# Mutations in a nanobody directed at a bacterial DUF4019 domain-containing protein

The target was a bacterial DUF4019 domain-containing protein.

Target sequence: MKPVLLSLACFGLLNFLPAQAAAPDGVEKAKLAAQHWLALTDRQQYAQSWQQAAGFFKASIPQSTWVKALKTNRAPLGRLKSRQLKFSAFTKTLPKAPKGNYVLLHYRSVFERQANVTETVTTLLDKGGVWRVAGYSIQR

Starting nanobody, numbered sequentially along the chain: QVQLVESGGGLVQAGGSLRLSCAASGFIYIFYEMAWYRQAPGKEREWVAAIRWYDGSTKYADSVKGRFTISRDNAKNTVYLQMNSLKPEDTAVYYCYVDLYGEYWGQGTQVTVSA

Backbone model:
């Protein structure tokens, strides 16, 4: 069963509008942060990818565990051949996470040793107003 | 590839204890909940306990509260189920579970509690 992204909520005409979407440049900043971060993984700079991750993420997983996971799960795929962003969505509520500002990004990617890979990057607006990566998964 | 591998099952006498482990791999993500389910012969699979990864908050089914403890080791990306005061009705195959925009299950580990 694939995860289902949040559907558009219906709002009544008389309700106060909640602050539910980032400005377009916020989403674009999140896309750039993810792009930069993915480039670190593509160059096998796994320790730097941990260093540039969000504070929540760094507090939840040690650097050595992160590096090992990428060496096990990303490195065997080989060099990136193509990466295409297929989907992006802003949300203030991400399942199993604290309320915040998140952009979920789904890529369709082709690597030297594996075609048809889905990469999912979760970014959050971290301290200092900086978008940083807080999650990464690879599905083949 | 997301993988969940359970271990620690076995045969134990009523009143005894077992500790199950679930080693997770194939993802680096902190906004998830890992859970244990169990399935006794002839019954539906039932939820037992869950732990939310980023803050460690836990939930338990009423049938196991006070006897079972779920915990995690972030460095090993592993979840544990400490099962104390075991009863014959705890006999089941225990499964590790995670929802990462899709459902992932371990292979299961048999727990048998003899009278």
């Amino acid at each position: 069963m694939k995860p289902v992204l949040l559907s558009l909520a219906c709002f009544g005409l008389l309700n106060f509008l909640p602050a539910q979407a980032a400005a377009p440049d916020g989403v674009e900043k999140a896309k750039l942060a993810a792009q930069h971060w993915l480039a670190l993984t593509d160059r096998q700079q796994y320790a730097q990818s941990w260093q540039q991750a969000a504070g929540f993420f760094k507090a939840s997983i040690p650097q050595s565990t992160w590096v090992k996971a990428l060496k096990t799960n990303r490195a065997p795929l080989g060099r990136l051949k193509s990466r295409q962003l297929k989907f992006s969505a802003f949300t203030k509520t991400l399942p199993k996470a604290p309320k915040g500002n998140y952009v979920l990004l789904h890529y369709r990617s082709v690597f030297e040793r594996q075609a048809n890979v889905t990469e999912t990057v979760t970014t959050l607006l971290d301290k200092g107003g900086v978008w940083r990566v807080a999650g990464y998964s690879i599905q083949r | 590839q997301v993988q969940l591998v359970e271990s620690g099952g076995g045969l134990v006498q009523a009143g005894g204890s077992l500790r199950l482990s679930c080693a997770a791999s194939g993802f680096i993500y902190i906004f998830y909940e890992m859970a244990w389910y169990r399935q006794a012969p002839g019954k539906e699979r039932e939820w037992v306990a869950a732990i939310r990864w980023y803050d460690g908050s836990t939930k338990y089914a009423d049938s196991v509260k006070g006897r079972f403890t779920i915990s995690r080791d972030n460095a090993k990306n592993t979840v544990y189920l400490q099962m104390n005061s075991l009863k014959p009705e705890d006999t089941a195959v225990y499964y590790c579970y995670v929802d990462l925009y899709g459902e992932y299950w371990g292979q299961g580990t048999q727990v048998t509690v003899s009278a």

Every structure and outcome described here was computed, and none rests on a binding measurement.

## Trial 1

The starting nanobody, the first template, received Tyr32 to Asp, Arg52 to Tyr and Glu103 to Ile. Arg52 had rested against target Lys96, which Tyr32 only grazed, while Glu103 had no regular partner. Predicted binding was weaker. The variant could not be placed reliably, leaving the responsible mutation unidentified.

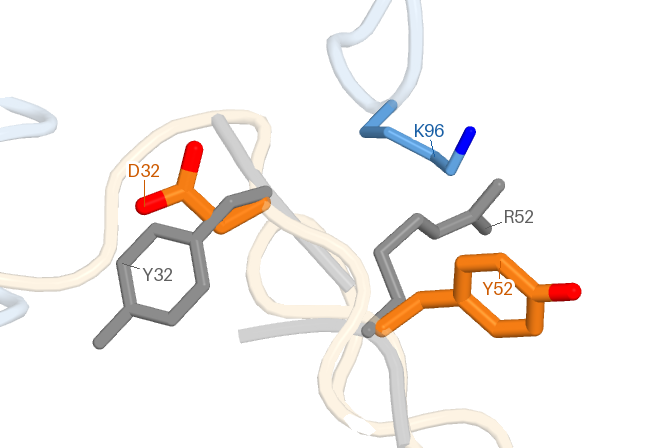
Arg52 to Tyr and Tyr32 to Asp, overlaid on the template pose near target Lys96, with old side chains gray, new ones orange and target residues blue. In every panel, a dashed line is a polar contact in that particular model; the text follows the consensus of the predictions, so the two can differ.

## Trial 2

Phe27 to Tyr and Ile30 to Leu altered CDR1. Phe27 had brushed target Tyr136 and Ser137, and Ile30 had lain against helical Phe56, Phe57 and Ser60. The pair was expected to reduce affinity. No dependable complex emerged, so either the added hydroxyl or the shifted branching may have fitted poorly.

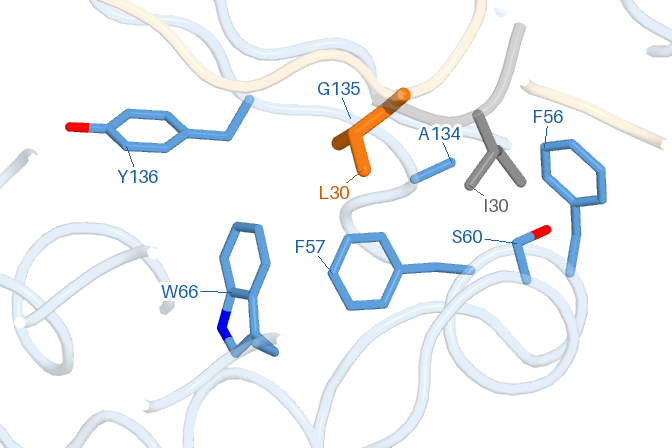
Ile30 to Leu beside target Phe56, Phe57 and Ser60.

## Trial 3

Ile28 to Pro replaced a CDR1 residue that touched target Phe57, Trp66, Ala69 and Leu70 and shared a backbone hydrogen bond with Tyr136. Predicted affinity decreased, and the binding geometry became uncertain. Proline restricts the backbone and lacks an amide hydrogen, which plausibly disturbed this arrangement.

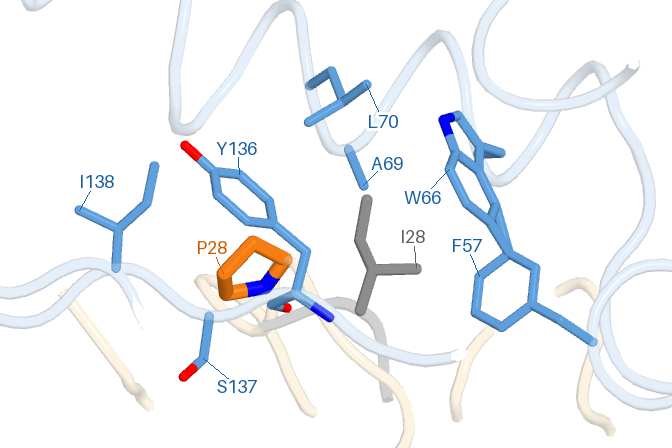
Ile28 to Pro, overlaid on the template pose among target Phe57, Trp66, Leu70 and Tyr136.

## Trial 4

Ile28 to Asn changed the same hydrophobic contact, accompanied by Glu103 to Tyr at an unengaged CDR3 position. The variant was predicted to bind more weakly and had no well-defined orientation. A polar amide probably suited the target's nonpolar helical surface poorly, although the new tyrosine may have contributed.

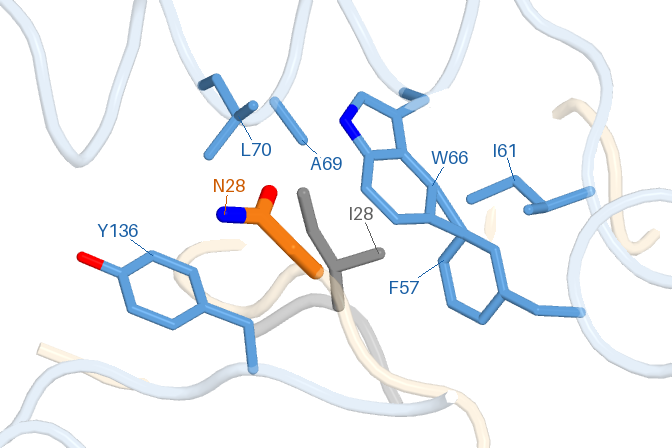
Ile28 to Asn, overlaid on the template pose near target Phe57, Trp66 and Leu70.

## Trial 5

Ile30 to Tyr, Phe31 to Tyr and Tyr54 to Asn were combined. Ile30 had met the target's Phe56 region, Phe31 its Leu94, Ala97, Pro98, Tyr102 and Leu124, and Tyr54 its Ala97 and Pro98. Predicted affinity fell, with no convincing placement. Added bulk, buried hydroxyls or the lost ring could each have been responsible.

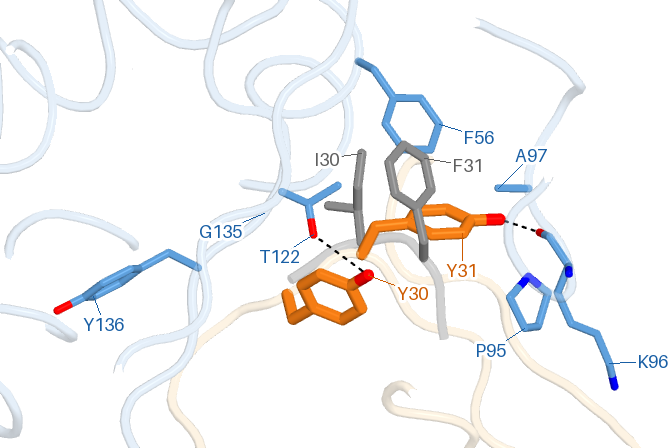
Phe31 to Tyr and Ile30 to Tyr near target Phe56, Ala97 and Thr122.

## Trial 6

Trp53 to Tyr exchanged a CDR2 residue that only skimmed target Ser60. Predicted binding was stronger, and this variant became the template. Tyr53 hydrogen-bonded to the backbone of target Ser60 and leaned against Ile61. The smaller aromatic group apparently fitted this helix end better, allowing both polar and nonpolar contact.

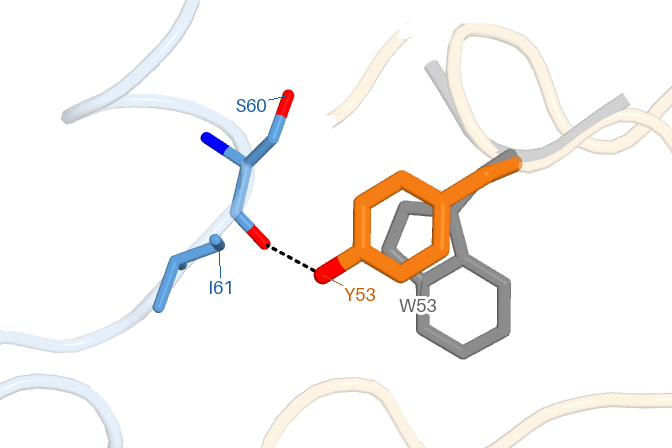
Trp53 to Tyr beside target Ser60 and Ile61.

## Trial 7

Tyr32 to Asn shortened a CDR1 side chain in marginal contact with target Lys96. The mutation was expected to reduce affinity and was not retained. The modelled complex was unreliable, and the loss of so faint a contact did not explain the result.

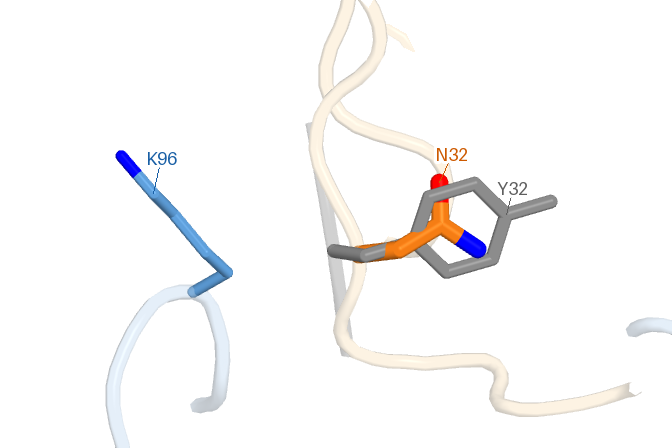
Tyr32 to Asn near target Lys96.

## Trial 8

Phe27 to Ile, Glu33 to Asp and Glu103 to Lys came next. In the template, Phe27 touched target Ser137, Glu33 touched Lys96, and Glu103 had no lasting contact. Predicted affinity increased, and all three mutations entered the template.

Ile27 grazed target Ala69, Asp33 stayed against Lys96, and Lys103 remained unengaged. Binder Ile28 gained packing with target Tyr136 but left Phe57, while binder Phe31 left target Leu124. Aspartate preserved a negative charge beside the lysine, but these mixed changes offered no clear explanation.

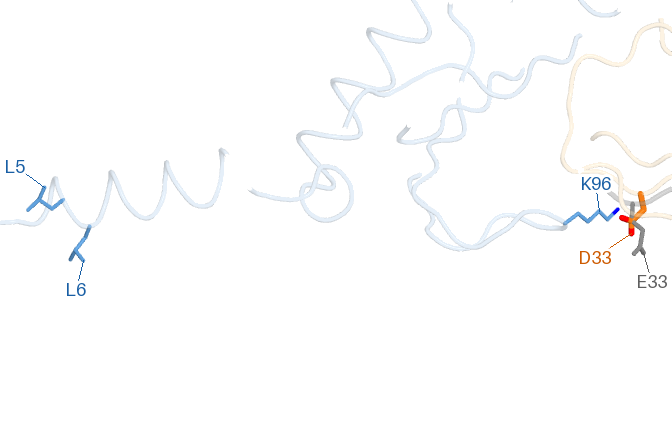
Glu33 to Asp with target Lys96, Leu5 and Leu6.

## Trial 9

Tyr54 to Val removed a CDR2 ring that lay against target Phe56, Lys96, Ala97 and Pro98. Predicted binding was much weaker, and no trustworthy arrangement was found. Although hydrophobic, valine was probably too short to span the target's helix and loop as the flat ring had.

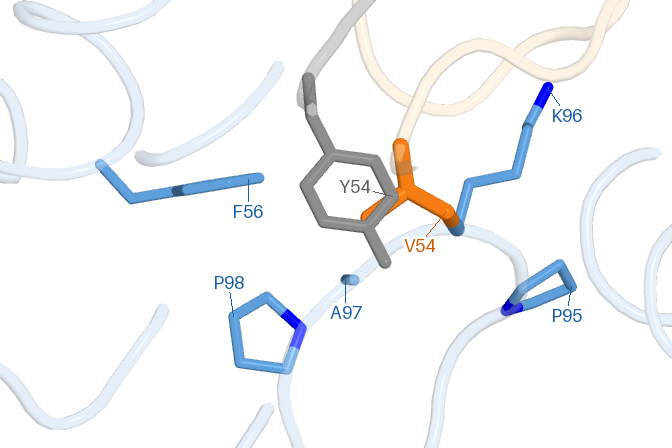
Tyr54 to Val beside target Phe56, Lys96, Ala97 and Pro98.

## Trial 10

Tyr32 to Asn was paired with Met34 to Leu. Tyr32 still only brushed target Lys96, and Met34 had no consistent target contact. Together they were expected to enhance affinity greatly, and both were carried into the template.

Asn32 hydrogen-bonded to target Lys96, while Leu34 stayed out of the interface. Binder Ile27 gained target Trp66, Leu70 and Asn73, whereas binder Ile28 lost Trp66 and Tyr136, including the backbone hydrogen bond. CDR1 had apparently resettled. Since Asn32 alone had lowered predicted affinity in trial 7, any benefit from it probably depended on Leu34, the trial 8 mutations or both.

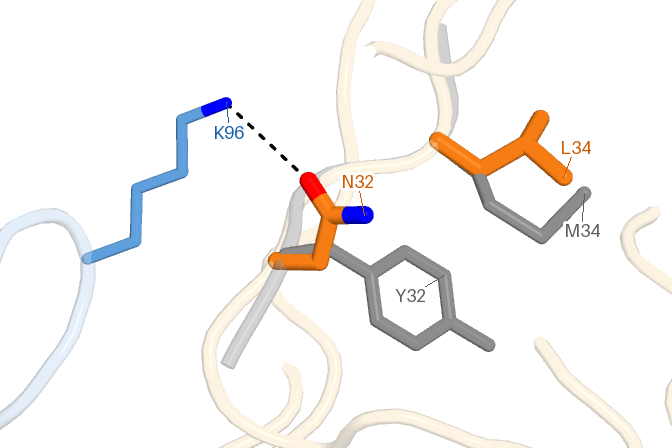
Tyr32 to Asn and Met34 to Leu near target Lys96, with the previous binder overlaid on the new pose.

## Trial 11

Phe31 to Leu and Tyr101 to Leu replaced two rings. Phe31 had nestled among target Leu94, Ala97, Pro98, Tyr102, Thr122, Leu124 and Ala134, while Tyr101 in CDR3 covered target Thr120, Ser137 and Gln139. Predicted affinity decreased sharply, and the orientation was unresolved. Leucine may have underfilled either site despite being nonpolar.

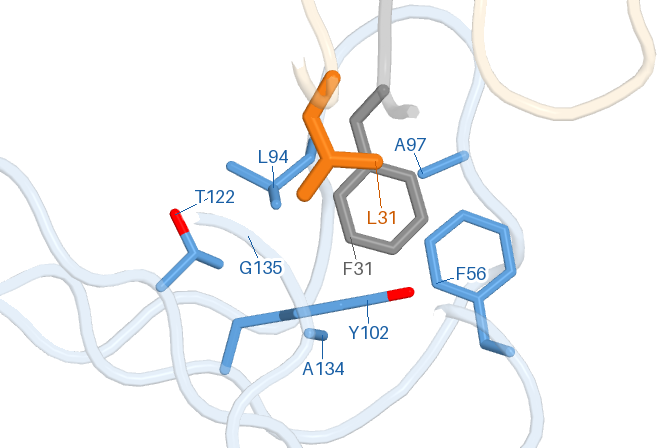
Phe31 to Leu among target Leu94, Ala97, Tyr102 and Ala134.

## Trial 12

Tyr29 to Leu, Ile30 to Tyr and Arg52 to Tyr were introduced together. Tyr29 had hydrogen-bonded to target Thr122 and lain over Gly135, Ile30 had touched Phe56, Phe57, Ser60 and Ile61, and Arg52 had met Lys96. Far weaker binding was predicted, without a credible complex. The lost hydrogen bond and crowding at position 30 were plausible but inseparable causes.

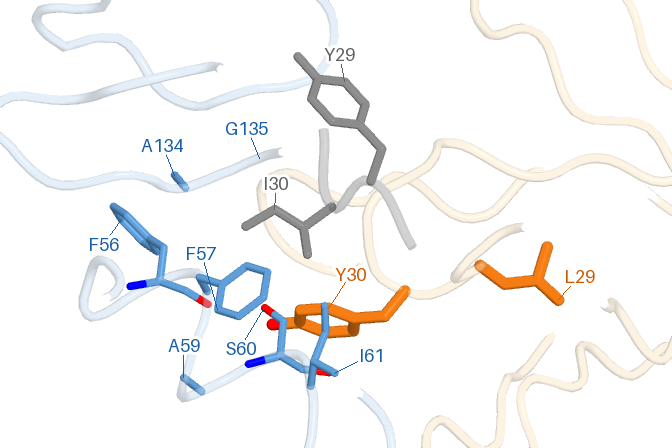
Ile30 to Tyr and Tyr29 to Leu, overlaid on the template pose near target Phe56, Phe57 and Gly135.

## Trial 13

Asp33 to Tyr replaced the acidic residue adjoining target Lys96. This was expected to reduce affinity substantially, and the variant could not be positioned with certainty. Both glutamate and aspartate had been accommodated here, suggesting that a bulky, neutral ring either sacrificed charge complementarity or crowded the site.

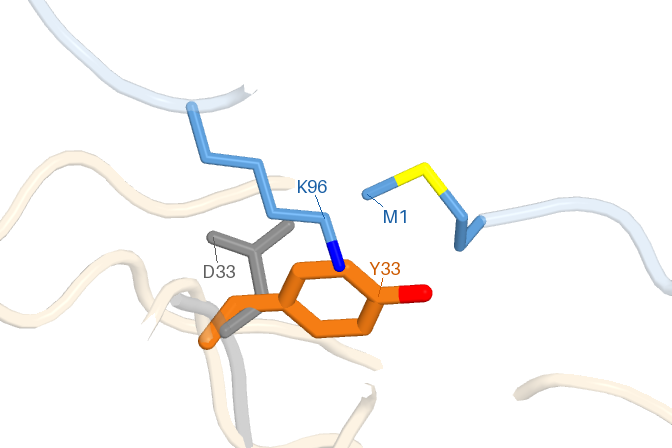
Asp33 to Tyr, overlaid on the template pose with target Lys96 and Met1.

## Trial 14

Ile28 to Asn, Asn32 to Ser and Arg52 to Ile were combined. Ile28 had touched target Ile61, while Asn32 hydrogen-bonded to target Lys96 and Arg52 lay alongside it. Predicted affinity dropped steeply. The nanobody adopted a different pose, with Asn28 against target Phe56 and Ser60 and neither Ser32 nor Ile52 engaged. Weakening the hold on Lys96 may have permitted the shift.

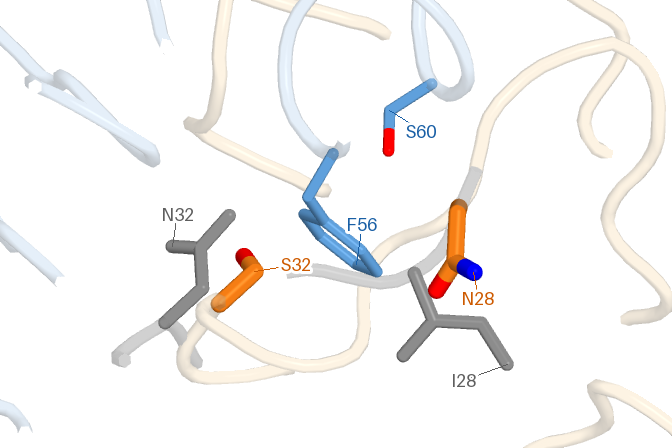
Ile28 to Asn and Asn32 to Ser, with target Phe56 and Ser60 and the template binder overlaid on the new pose.

## Trial 15

Tyr54 to Arg altered the residue that contacted target Phe56, Lys96, Ala97 and Pro98 and made a backbone hydrogen bond with Ser60. Predicted binding was markedly weaker, with no reliable geometry. As with valine, losing the ring probably mattered, and a positive charge near target Lys96 may have added repulsion.

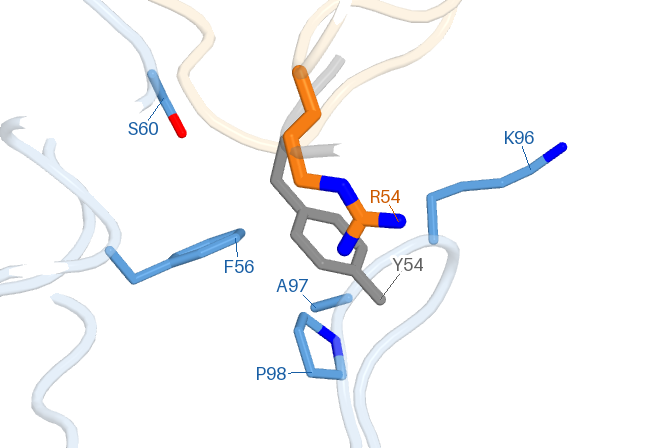
Tyr54 to Arg near target Phe56, Ser60, Lys96 and Pro98.

## Trial 16

Tyr29 to Glu and Phe31 to Arg were joined by Asp99 to Phe. Tyr29 had engaged target Thr122 and Gly135, Phe31 had occupied the pocket around target Leu94 and Tyr102, and Asp99 had no steady partner. A large decrease in affinity was predicted, and no placement was convincing. Charged groups would likely be costly to bury at these aromatic positions, though no mutation was isolated.

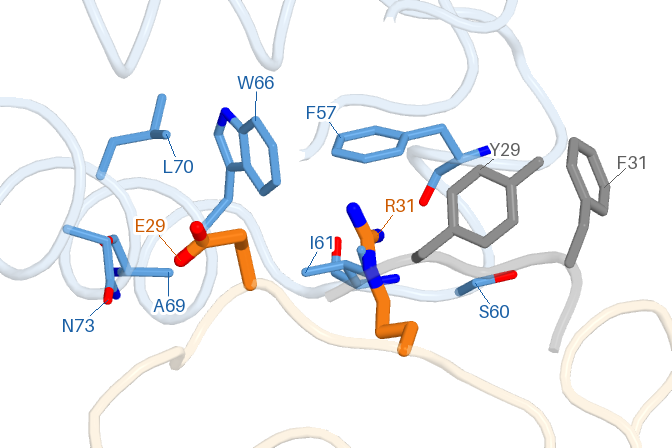
Phe31 to Arg and Tyr29 to Glu, overlaid on the template pose, with target Phe57, Trp66 and Leu70.

## The resulting design and the target's preferences

The best design came from trial 10 and carried Phe27 to Ile, Tyr32 to Asn, Glu33 to Asp, Met34 to Leu, Trp53 to Tyr and Glu103 to Lys. Its interface was confidently modelled, and its predicted binding was far stronger than that of the starting nanobody.

Final sequence: QVQLVESGGGLVQAGGSLRLSCAASGIIYIFNDLAWYRQAPGKEREWVAAIRYYDGSTKYADSVKGRFTISRDNAKNTVYLQMNSLKPEDTAVYYCYVDLYGKYWGQGTQVTVSA

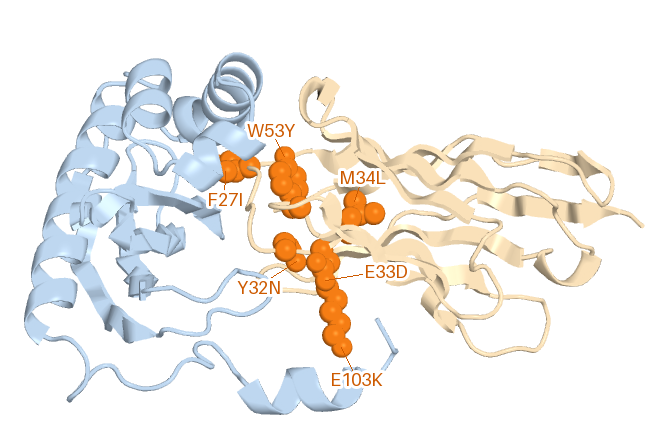
The final complex, with the target pale blue, the binder pale orange and side chains differing from the start as orange spheres.

The predictions favored a hydrophobic CDR1, with binder Ile27 against target Trp66, Leu70, Tyr136 and Ile138, binder Ile28 against Ile61, and binder Ile30 against Phe56 and Phe57. They also favored aromatic binder residues: Tyr29 bonding to target Thr122, Phe31 in the Leu94 and Tyr102 pocket, Tyr54 between Phe56 and Pro98, and Tyr101 across the strands near Ser137. Target Lys96 was best served by binder Asn32, in the appropriate loop context, alongside acidic Asp33 and the retained Arg52. Framework Asn74 and Ala75 added hydrogen bonds to target Ser60 and Thr65. Binder Tyr53 helped when introduced, although its contacts did not persist in the final model.

The clearest mutations to avoid, each tested alone, were proline at binder position 28, tyrosine at 33, and valine or arginine at 54. Less certainly, because the evidence came from combinations, the predictions disfavored polarity at 28, bulk at 30 and loss of the rings at 29, 31 and 101.